Substitutions in a nanobody against an IS200-like transposase domain protein

The target is a transposase IS200-like domain-containing protein.

Target sequence: MNSQTSKVYLFIHVITCVKNKEPLLTKPVRTVLFAHIKKHATENGINVLSVNGTDDHMHIVVQMMPTQNLAQIMKSIRTDSSAWINDGNFIKSHFEWEEGFAALSVSPSGIKQVLDYLEKQEEHHKTKTLESELEVFQKIQI

Starting nanobody, numbered sequentially rather than by an antibody scheme: QVQLVESGGGLVQPGRSLRLSCAASGYTFSDNFMAWYRQAPGKQRELVASILDSGETSYADSVKGRFTISRDNGKNTVYLQMNSLKPEDTAVYYCNVPPRNYWGQGTQVTVSS

Folding the sequences together gives this model.
Amino acid sequence: MNSQTSKVYLFIHVITCVKNKEPLLTKPVRTVLFAHIKKHATENGINVLSVNGTDDHMHIVVQMMPTQNLAQIMKSIRTDSSAWINDGNFIKSHFEWEEGFAALSVSPSGIKQVLDYLEKQEEHHKTKTLESELEVFQKIQI
Amino acid sequence: QVQLVESGGGLVQPGRSLRLSCAASGYTFSDNFMAWYRQAPGKQRELVASILDSGETSYADSVKGRFTISRDNGKNTVYLQMNSLKPEDTAVYYCNVPPRNYWGQGTQVTVSS
Repeated sequence: MNSQTSKVYLFIHVITCVKNKEPLLTKPVRTVLFAHIKKHATENGINVLSVNGTDDHMHIVVQMMPTQNLAQIMKSIRTDSSAWINDGNFIKSHFEWEEGFAALSVSPSGIKQVLDYLEKQEEHHKTKTLESELEVFQKIQI
Repeated sequence: QVQLVESGGGLVQPGRSLRLSCAASGYTFSDNFMAWYRQAPGKQRELVASILDSGETSYADSVKGRFTISRDNGKNTVYLQMNSLKPEDTAVYYCNVPPRNYWGQGTQVTVSS
């Protein structure tokens, strides 16, 4: 739990893809899905700063409390959202997220740029592919 | 008990307009997302339009610019204004409150000359 003596700013940008990159998240579907994800997150104490995406993937930016676990946050969001889509008959086929997700920490000075990037996801994907977005993770060498 | 009743369908010529209505009872839609779906013969049901509780709307590419979803919270009703209808729009149209699995009879829209 954040105490009044600790000041923690942890921002994580996560990308998760539809299984097999199937383009199942048409705009009317993802509009309701992302709204649901925000509501689910709030109900479970998860601070989602932004969620957006395209037909085949989703970007989420979360601000984590020091007591939270990223794997548990993502499991909560991904398990609930896939069940929600399947129960709601939004898509006739069975919806699943691809195994795994990509995550990158975001500095406090960089958070506005990342949030702007999420806001413009449809525009970005007119000229860029999911593979190019993930390329930054492939170049990280520590 | 939730009931959703679609109306306003019919047989029309291409290029004409129809306005569909969906009245809800036993349920207040103002706190929820609303959506219109359609199902053509031999095809899967597809989501064509959605409207959030905030009023934000979105549309499938096949209907964007021609269809408009709206809601009247005072009448507990959601509408679909369908302009410039094409034969490809022929389907049974349903409204739904996601993720609820309640489906009414729908309303038939047939676009043919």

All structures and outcomes here are computed predictions, and none has been checked by experiment.

The first variant puts glutamate in place of the binder's Phe33 in CDR1 and phenylalanine in place of Leu52 in CDR2. Phe33 rests against the target's Val32, Ala35, His36 and Lys39, and Leu52 against its Thr31, Val32 and Ala35. In the prediction, the pair seems unfavorable to binding. No reliable pose emerges, possibly because a charge and a bulkier ring fit this partly nonpolar helix face poorly. The starting sequence remains the working design.

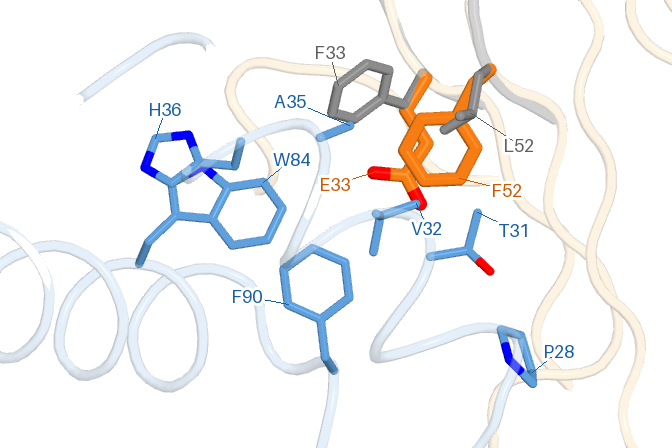
Glutamate in place of Phe33 and phenylalanine in place of Leu52, overlaid on the earlier pose, with old side chains gray, new ones orange and target residues, including Val32, Ala35 and His36, blue. Throughout, dashed lines are the polar contacts of just the one model drawn; the description keeps to bonds found in a majority of the models.

Next come leucine in place of Tyr59, which grazes target Lys27 and Pro28, and isoleucine in place of CDR3's Pro98, which lies against target Trp84 and Phe90. This sequence is predicted to bind more tightly and becomes the working design. Leu59 stays peripheral, while Ile98 keeps both aromatic partners and adds target Val32. Binder Ser50 also gains a hydrogen bond to the backbone of target Pro28. Isoleucine may fill the hydrophobic patch better, though either substitution could be responsible.

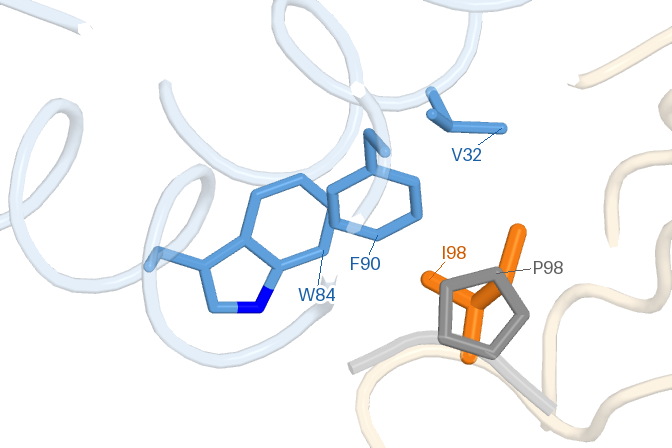
Isoleucine in place of Pro98, with target Val32, Trp84 and Phe90.

Now consider glycine in place of Ser58 and aspartate in place of Pro99. Ser58, in CDR2, contacts target Lys27, Pro28 and Thr31, hydrogen bonding to Thr31 and the Lys27 backbone; Pro99 leans on target Trp84. The modelled interaction gains a great deal of strength, and both substitutions are kept. Gly58 only skims the surface, while Asp99 stays against Trp84 and adds a hydrogen bond to it. Binder Lys64 no longer sits near the like-charged target Lys27, and binder Asn101 loses its hydrogen bond to target Asn89. The new bond and reduced repulsion may outweigh the bonds given up.

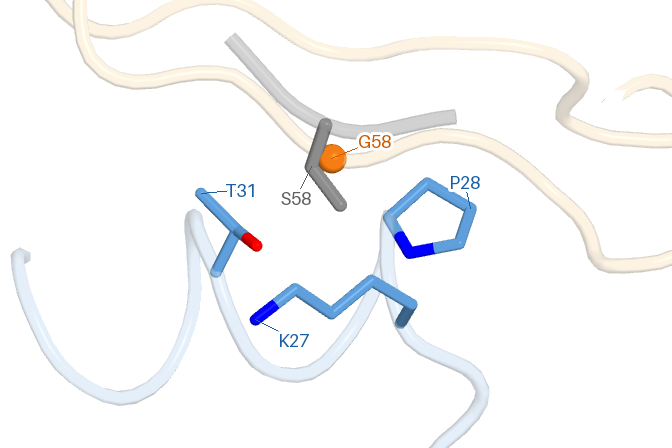
Glycine in place of Ser58, with target Lys27, Pro28 and Thr31.

Within CDR2, glycine goes in place of Ser50, which touches target Pro28 and bonds to its backbone, and aspartate in place of Glu56, which brushes target Thr31. With these, the binder is expected to hold the target far less firmly, so neither is kept. Gly50 makes only faint contact with target Pro28 and Val32, Asp56 has no lasting partner, and binder Phe33 comes off Val32. Losing the serine hydroxyl and its hydrogen bond is a likely contributor.

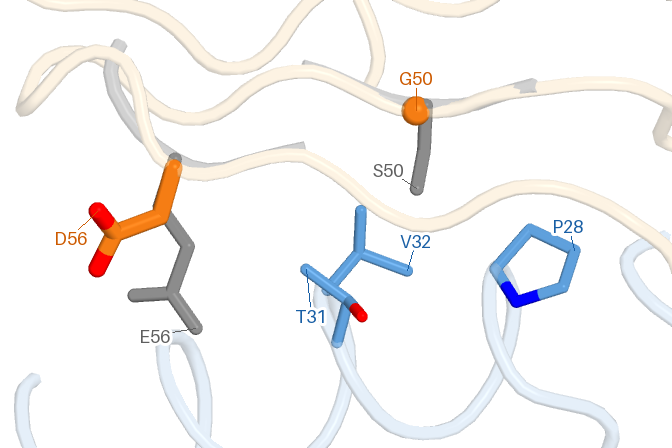
Glycine in place of Ser50 and aspartate in place of Glu56, with target Pro28, Thr31 and Val32.

Another variant has tryptophan in place of Leu59, at the fringe of target Lys27 and Pro28, and serine in place of Asn101, which just reaches target Asn89. The computed verdict is strongly detrimental, and the working design stands. Both new residues keep the same light contacts, and binder Phe33 even gains target His36. The contacts do not explain the loss.

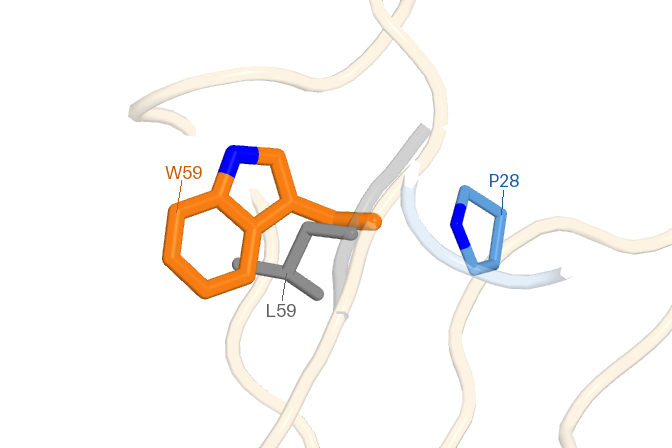
Tryptophan in place of Leu59, with target Pro28.

Take leucine in place of Gly58 and glutamate in place of Leu59. Both old residues lightly touch target Lys27 and Pro28, and Gly58 also Thr31. Placed in the working design, the pair seems highly unfavorable to predicted binding and is set aside. The binder has no dependable placement. Leucine may need room that is lacking beside the target helix, although the new charge could also matter.

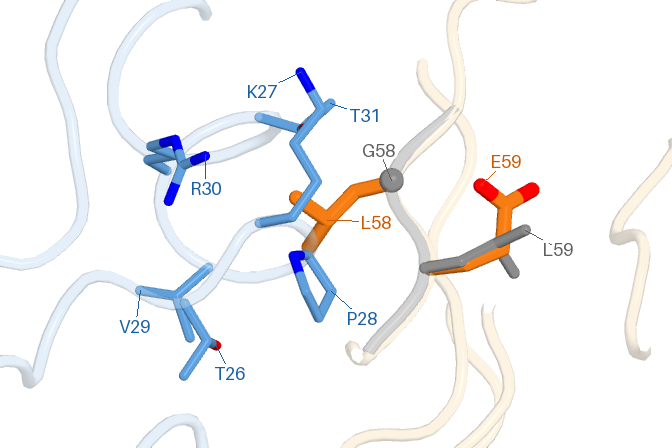
Leucine in place of Gly58 and glutamate in place of Leu59, overlaid on the earlier pose beside target Thr26 through Thr31.

Histidine in place of Phe33 is then paired with leucine in place of Gly58. Phe33 now lies on target Val32 and Ala35, while Gly58 skims target Lys27, Pro28 and Thr31. This sequence is predicted to bind more loosely and is not adopted. The binder docks differently, with His33 on target Thr31 and Leu58 on target Pro28, Val29, Val32 and Phe90. The move suggests that the earlier arrangement cannot readily accommodate this pair.

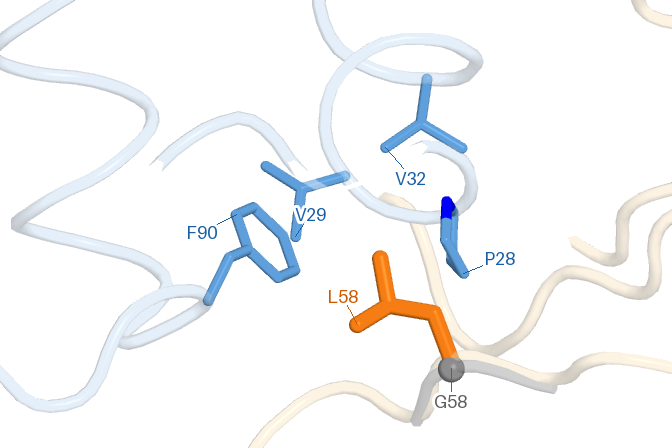
Leucine in place of Gly58, with the old binder overlaid on the new pose near target Pro28, Val29, Val32 and Phe90.

At the same positions, valine in place of Phe33 changes the contact with target Val32 and Ala35, and methionine in place of Gly58 adds a side chain near target Lys27, Pro28 and Thr31. The modelled interaction loses much of its strength, leaving the working design unchanged. There is no trustworthy pose to inspect. Valine may cover too little of the helix, and even flexible methionine may be too large.

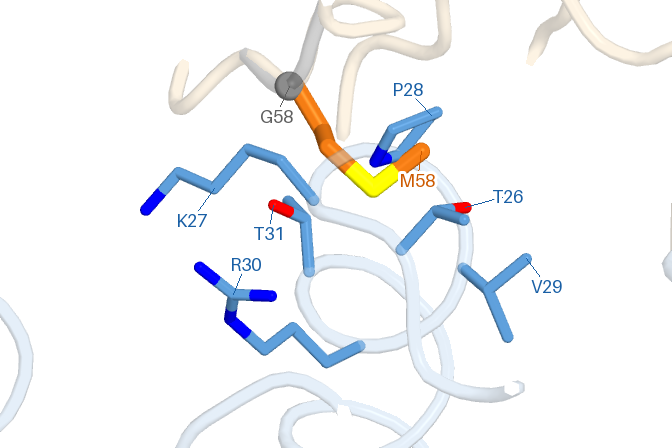
Methionine in place of Gly58, overlaid on the earlier pose beside target Thr26 through Thr31.

The next variant carries arginine in place of Glu56, which brushes target Thr31, and tyrosine in place of Leu59, which brushes target Lys27 and Pro28. With them, the binder is expected to hold on less firmly, and both are dropped. Arg56 finds no stable partner and Tyr59 remains marginal. Binder Phe33 gains target Trp84, and binder Ile98 and Arg100 form backbone hydrogen bonds with target Asn89. These gains leave the decline unexplained: more contacts need not mean a better design.

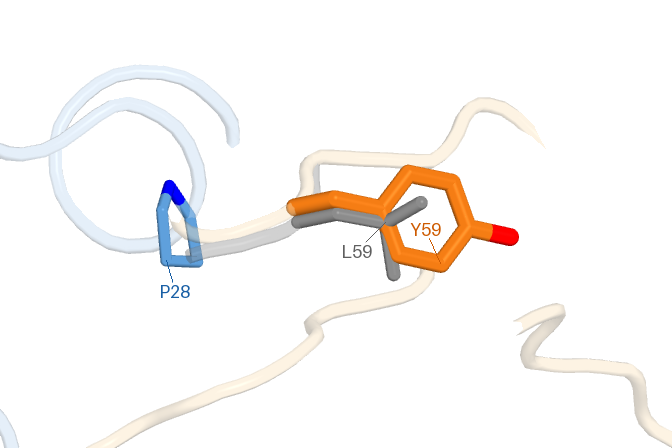
Tyrosine in place of Leu59, with target Pro28.

Glycine in place of Ser50 is now combined with leucine in place of Gly58. The serine bonds to the backbone of target Pro28, and Gly58 grazes target Lys27, Pro28 and Thr31. The prediction judges this variant severely detrimental, and it is discarded. No well-defined complex results, plausibly because a lost hydrogen bond and added bulk disturb the same stretch of interface.

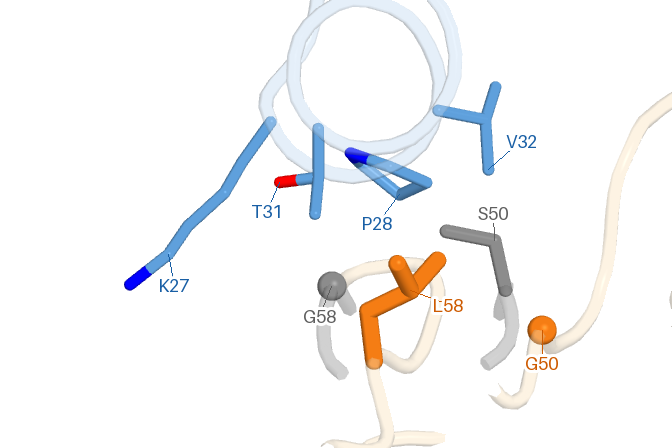
Leucine in place of Gly58 and glycine in place of Ser50, with target Lys27, Pro28, Thr31 and Val32.

Consider tyrosine in place of Ser50, the partner of target Pro28, with threonine in place of Ile98, which nestles against target Val32, Trp84 and Phe90. As modelled, these seem very unfavorable to binding and are not retained. The pose is uncertain. Tyrosine probably crowds the space serine occupies, while threonine would bring a hydroxyl to a hydrophobic patch.

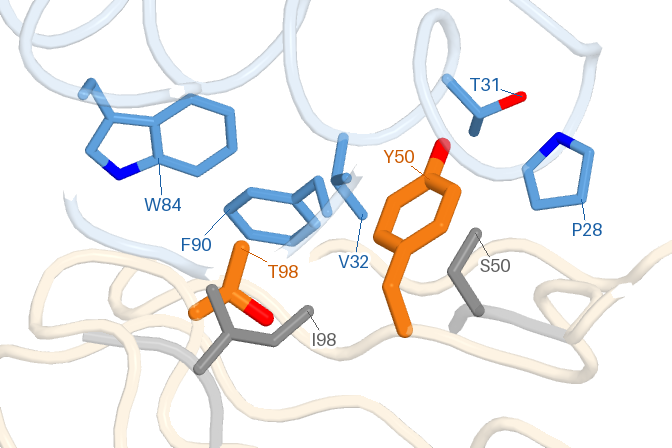
Threonine in place of Ile98 and tyrosine in place of Ser50, with target Pro28, Val32, Trp84 and Phe90.

Leucine in place of Gly58, near target Lys27, Pro28 and Thr31, next accompanies leucine in place of Asp99, which hydrogen bonds to target Trp84. The sequence is predicted to bind far more loosely, so the working design stays. The binder shifts, setting Leu58 against target Pro28, Val29 and Phe90 and leaving Leu99 without a consistent contact. Both the displacement and the lost bond to Trp84 may contribute.

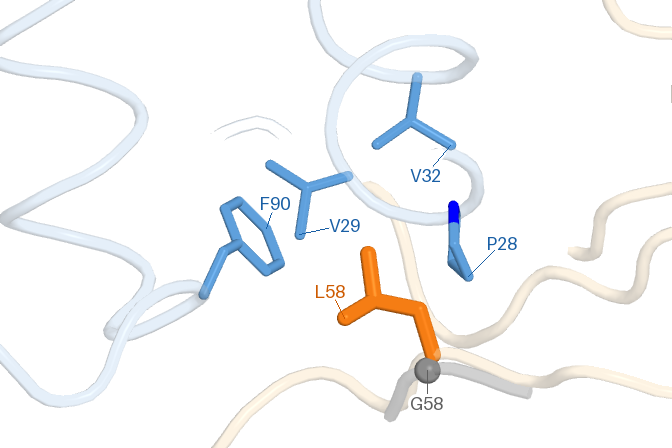
Leucine in place of Gly58, with the old binder superimposed on the new pose and target Pro28, Val29, Val32 and Phe90 drawn.

Now histidine goes in place of Ser50, at target Pro28, and threonine in place of Ile98, at target Val32, Trp84 and Phe90. The computed interaction weakens greatly against the working design, and the pair is rejected. No convincing pose is found. Histidine can hydrogen bond, but its ring may be too big here; its effect cannot be separated from that of threonine.

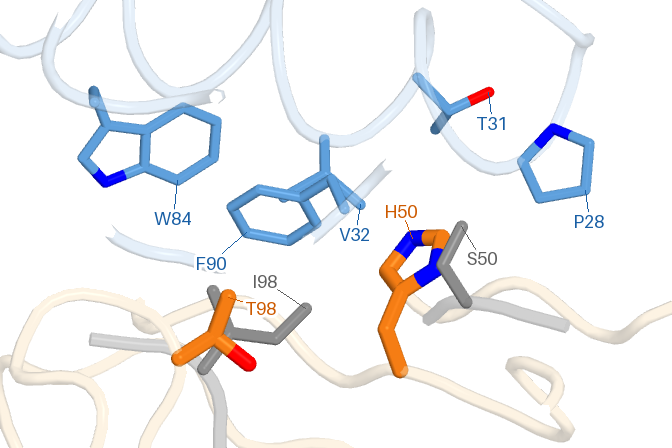
Histidine in place of Ser50 and threonine in place of Ile98, with target Pro28, Val32, Trp84 and Phe90.

Another combination is valine in place of Phe33, which covers target Val32 and Ala35, and leucine in place of Gly58, which skims target Lys27, Pro28 and Thr31. The binder is expected to hold the target much less firmly, and neither is carried forward. In an altered pose, Val33 meets target Thr31 and Leu58 meets target Pro28, Val29, Val32 and Phe90. Leu58 has thus accompanied a changed or uncertain pose with every partner, which points to crowding.

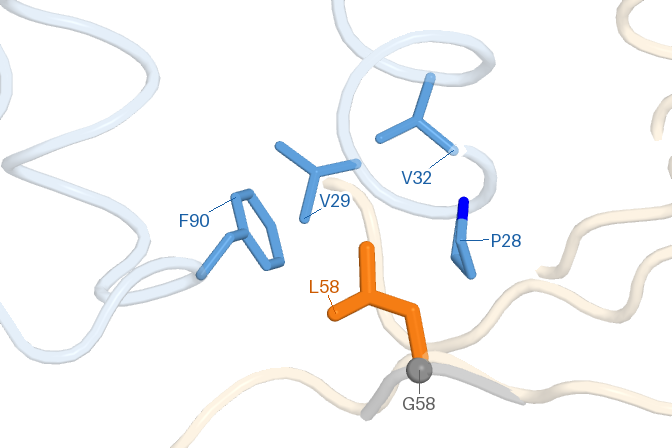
Leucine in place of Gly58 beside target Pro28, Val29, Val32 and Phe90, with the old binder laid over the new pose.

In CDR1, aspartate goes in place of the binder's Asn32, which has no regular target contact, and tryptophan in place of Phe33, which covers target Val32 and Ala35. The computed verdict is beneficial, and both join the working design. Asp32 likewise has no steady partner, but Trp33 keeps the old contacts and extends to target His36 and Trp84. The larger ring plausibly helps by spanning the helix face and Trp84, though an indirect effect of aspartate is not excluded.

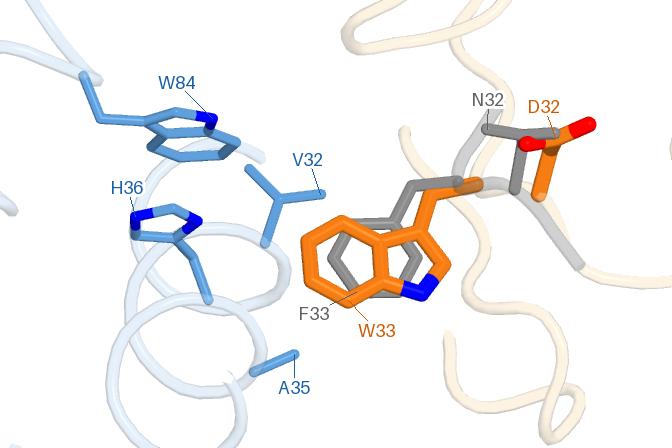
Tryptophan in place of Phe33 and aspartate in place of Asn32, with target Val32, Ala35, His36 and Trp84.

The following variant has tyrosine in place of both Ser50, bonded to target Pro28, and Leu59, on the edge of target Lys27 and Pro28. In the updated working design, these seem strongly unfavorable to predicted binding and are left out. The binder cannot be placed with confidence, again consistent with too little room for a ring at position 50.

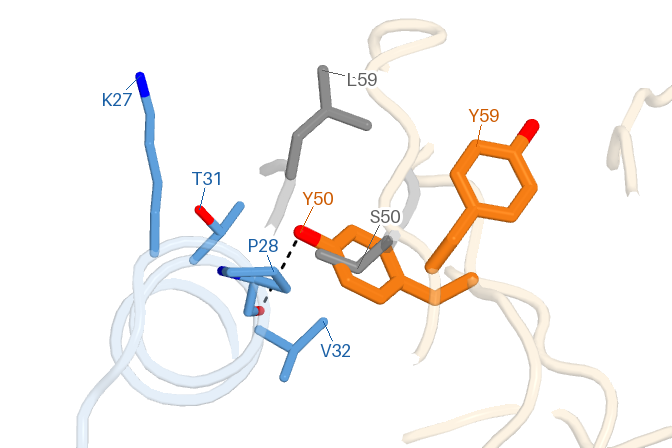
Tyrosine in place of both Ser50 and Leu59, with target Lys27, Pro28, Thr31 and Val32.

Take threonine in place of Ser50, at target Pro28, and proline in place of Glu56, which now rests on target Thr31. This sequence is predicted to bind about as tightly, so the working design is retained. Thr50 preserves the backbone hydrogen bond and contact with Pro28 and adds target Val32. Pro56 only brushes Thr31, and binder Leu47 gains target Phe90. A small side chain with a hydroxyl appears to suffice at position 50.

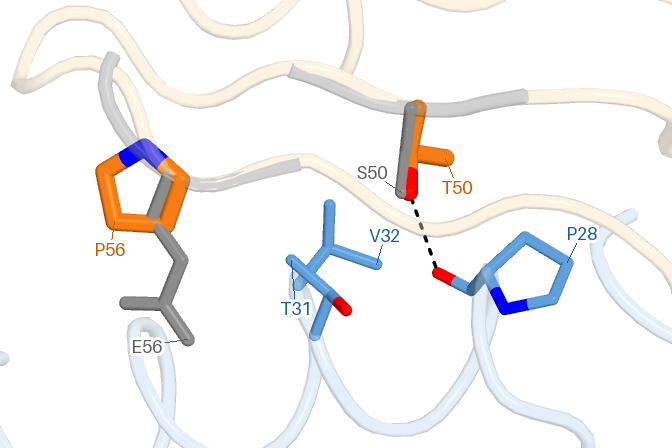
Threonine in place of Ser50 and proline in place of Glu56, with target Pro28, Thr31 and Val32.

Valine in place of Glu56, on target Thr31, comes with leucine in place of Ile98, on target Val32, Trp84 and Phe90. The modelled interaction loses a great deal of strength, and the pair is not kept. Val56 scarcely reaches Thr31. Leu98 retains Val32 and Phe90 but loses Trp84, and binder Asp99 no longer rests against that ring either. Since Pro56 also loosens the Thr31 contact with little net effect, the changed branching at position 98 is the likelier cause.

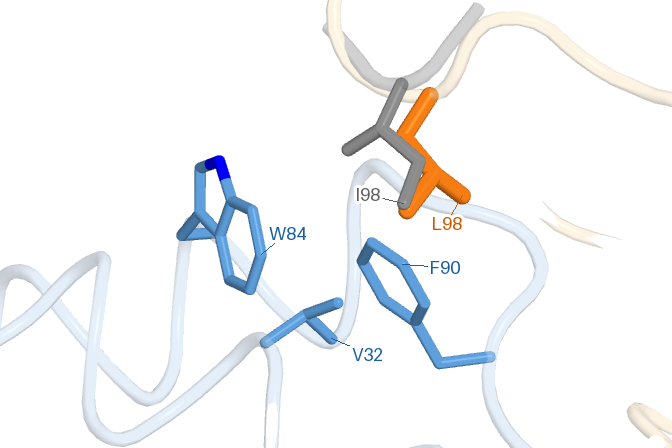
Leucine in place of Ile98, with target Val32, Trp84 and Phe90.

The best design overall carries Asp32, Trp33, Gly58, Leu59, Ile98 and Asp99. It is predicted to bind far better than the start, with a confidently modelled interface.

Final sequence: QVQLVESGGGLVQPGRSLRLSCAASGYTFSDDWMAWYRQAPGKQRELVASILDSGETGLADSVKGRFTISRDNGKNTVYLQMNSLKPEDTAVYYCNVIDRNYWGQGTQVTVSS

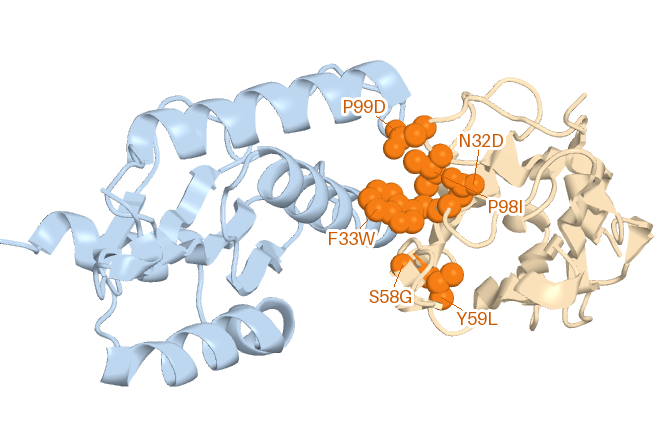
The whole final complex, with the target pale blue, the binder pale orange and side chains that differ from the start as orange spheres.

The predictions favor a binder that covers the target's helical surface from Pro28 to His36 together with its Trp84 and Phe90. Because substitutions come in pairs, each positional preference is an inference. On the binder, they are a large aromatic at 33, isoleucine at 98, a hydrogen bond acceptor such as aspartate at 99 for target Trp84, and serine or threonine at 50 for the backbone of target Pro28. Glycine at 58 and leucine at 59 suit the edge. Binder Leu47 and Leu52 supply further nonpolar contact, with Gln44, Glu56 and Ala60 also meeting the target.

The predictions disfavor bulk at 58, rings or glycine at 50, smaller or charged residues at 33, threonine at 98, and substitutions at 98 or 99 that give up contact with the target's Trp84, even one as modest as leucine in place of isoleucine.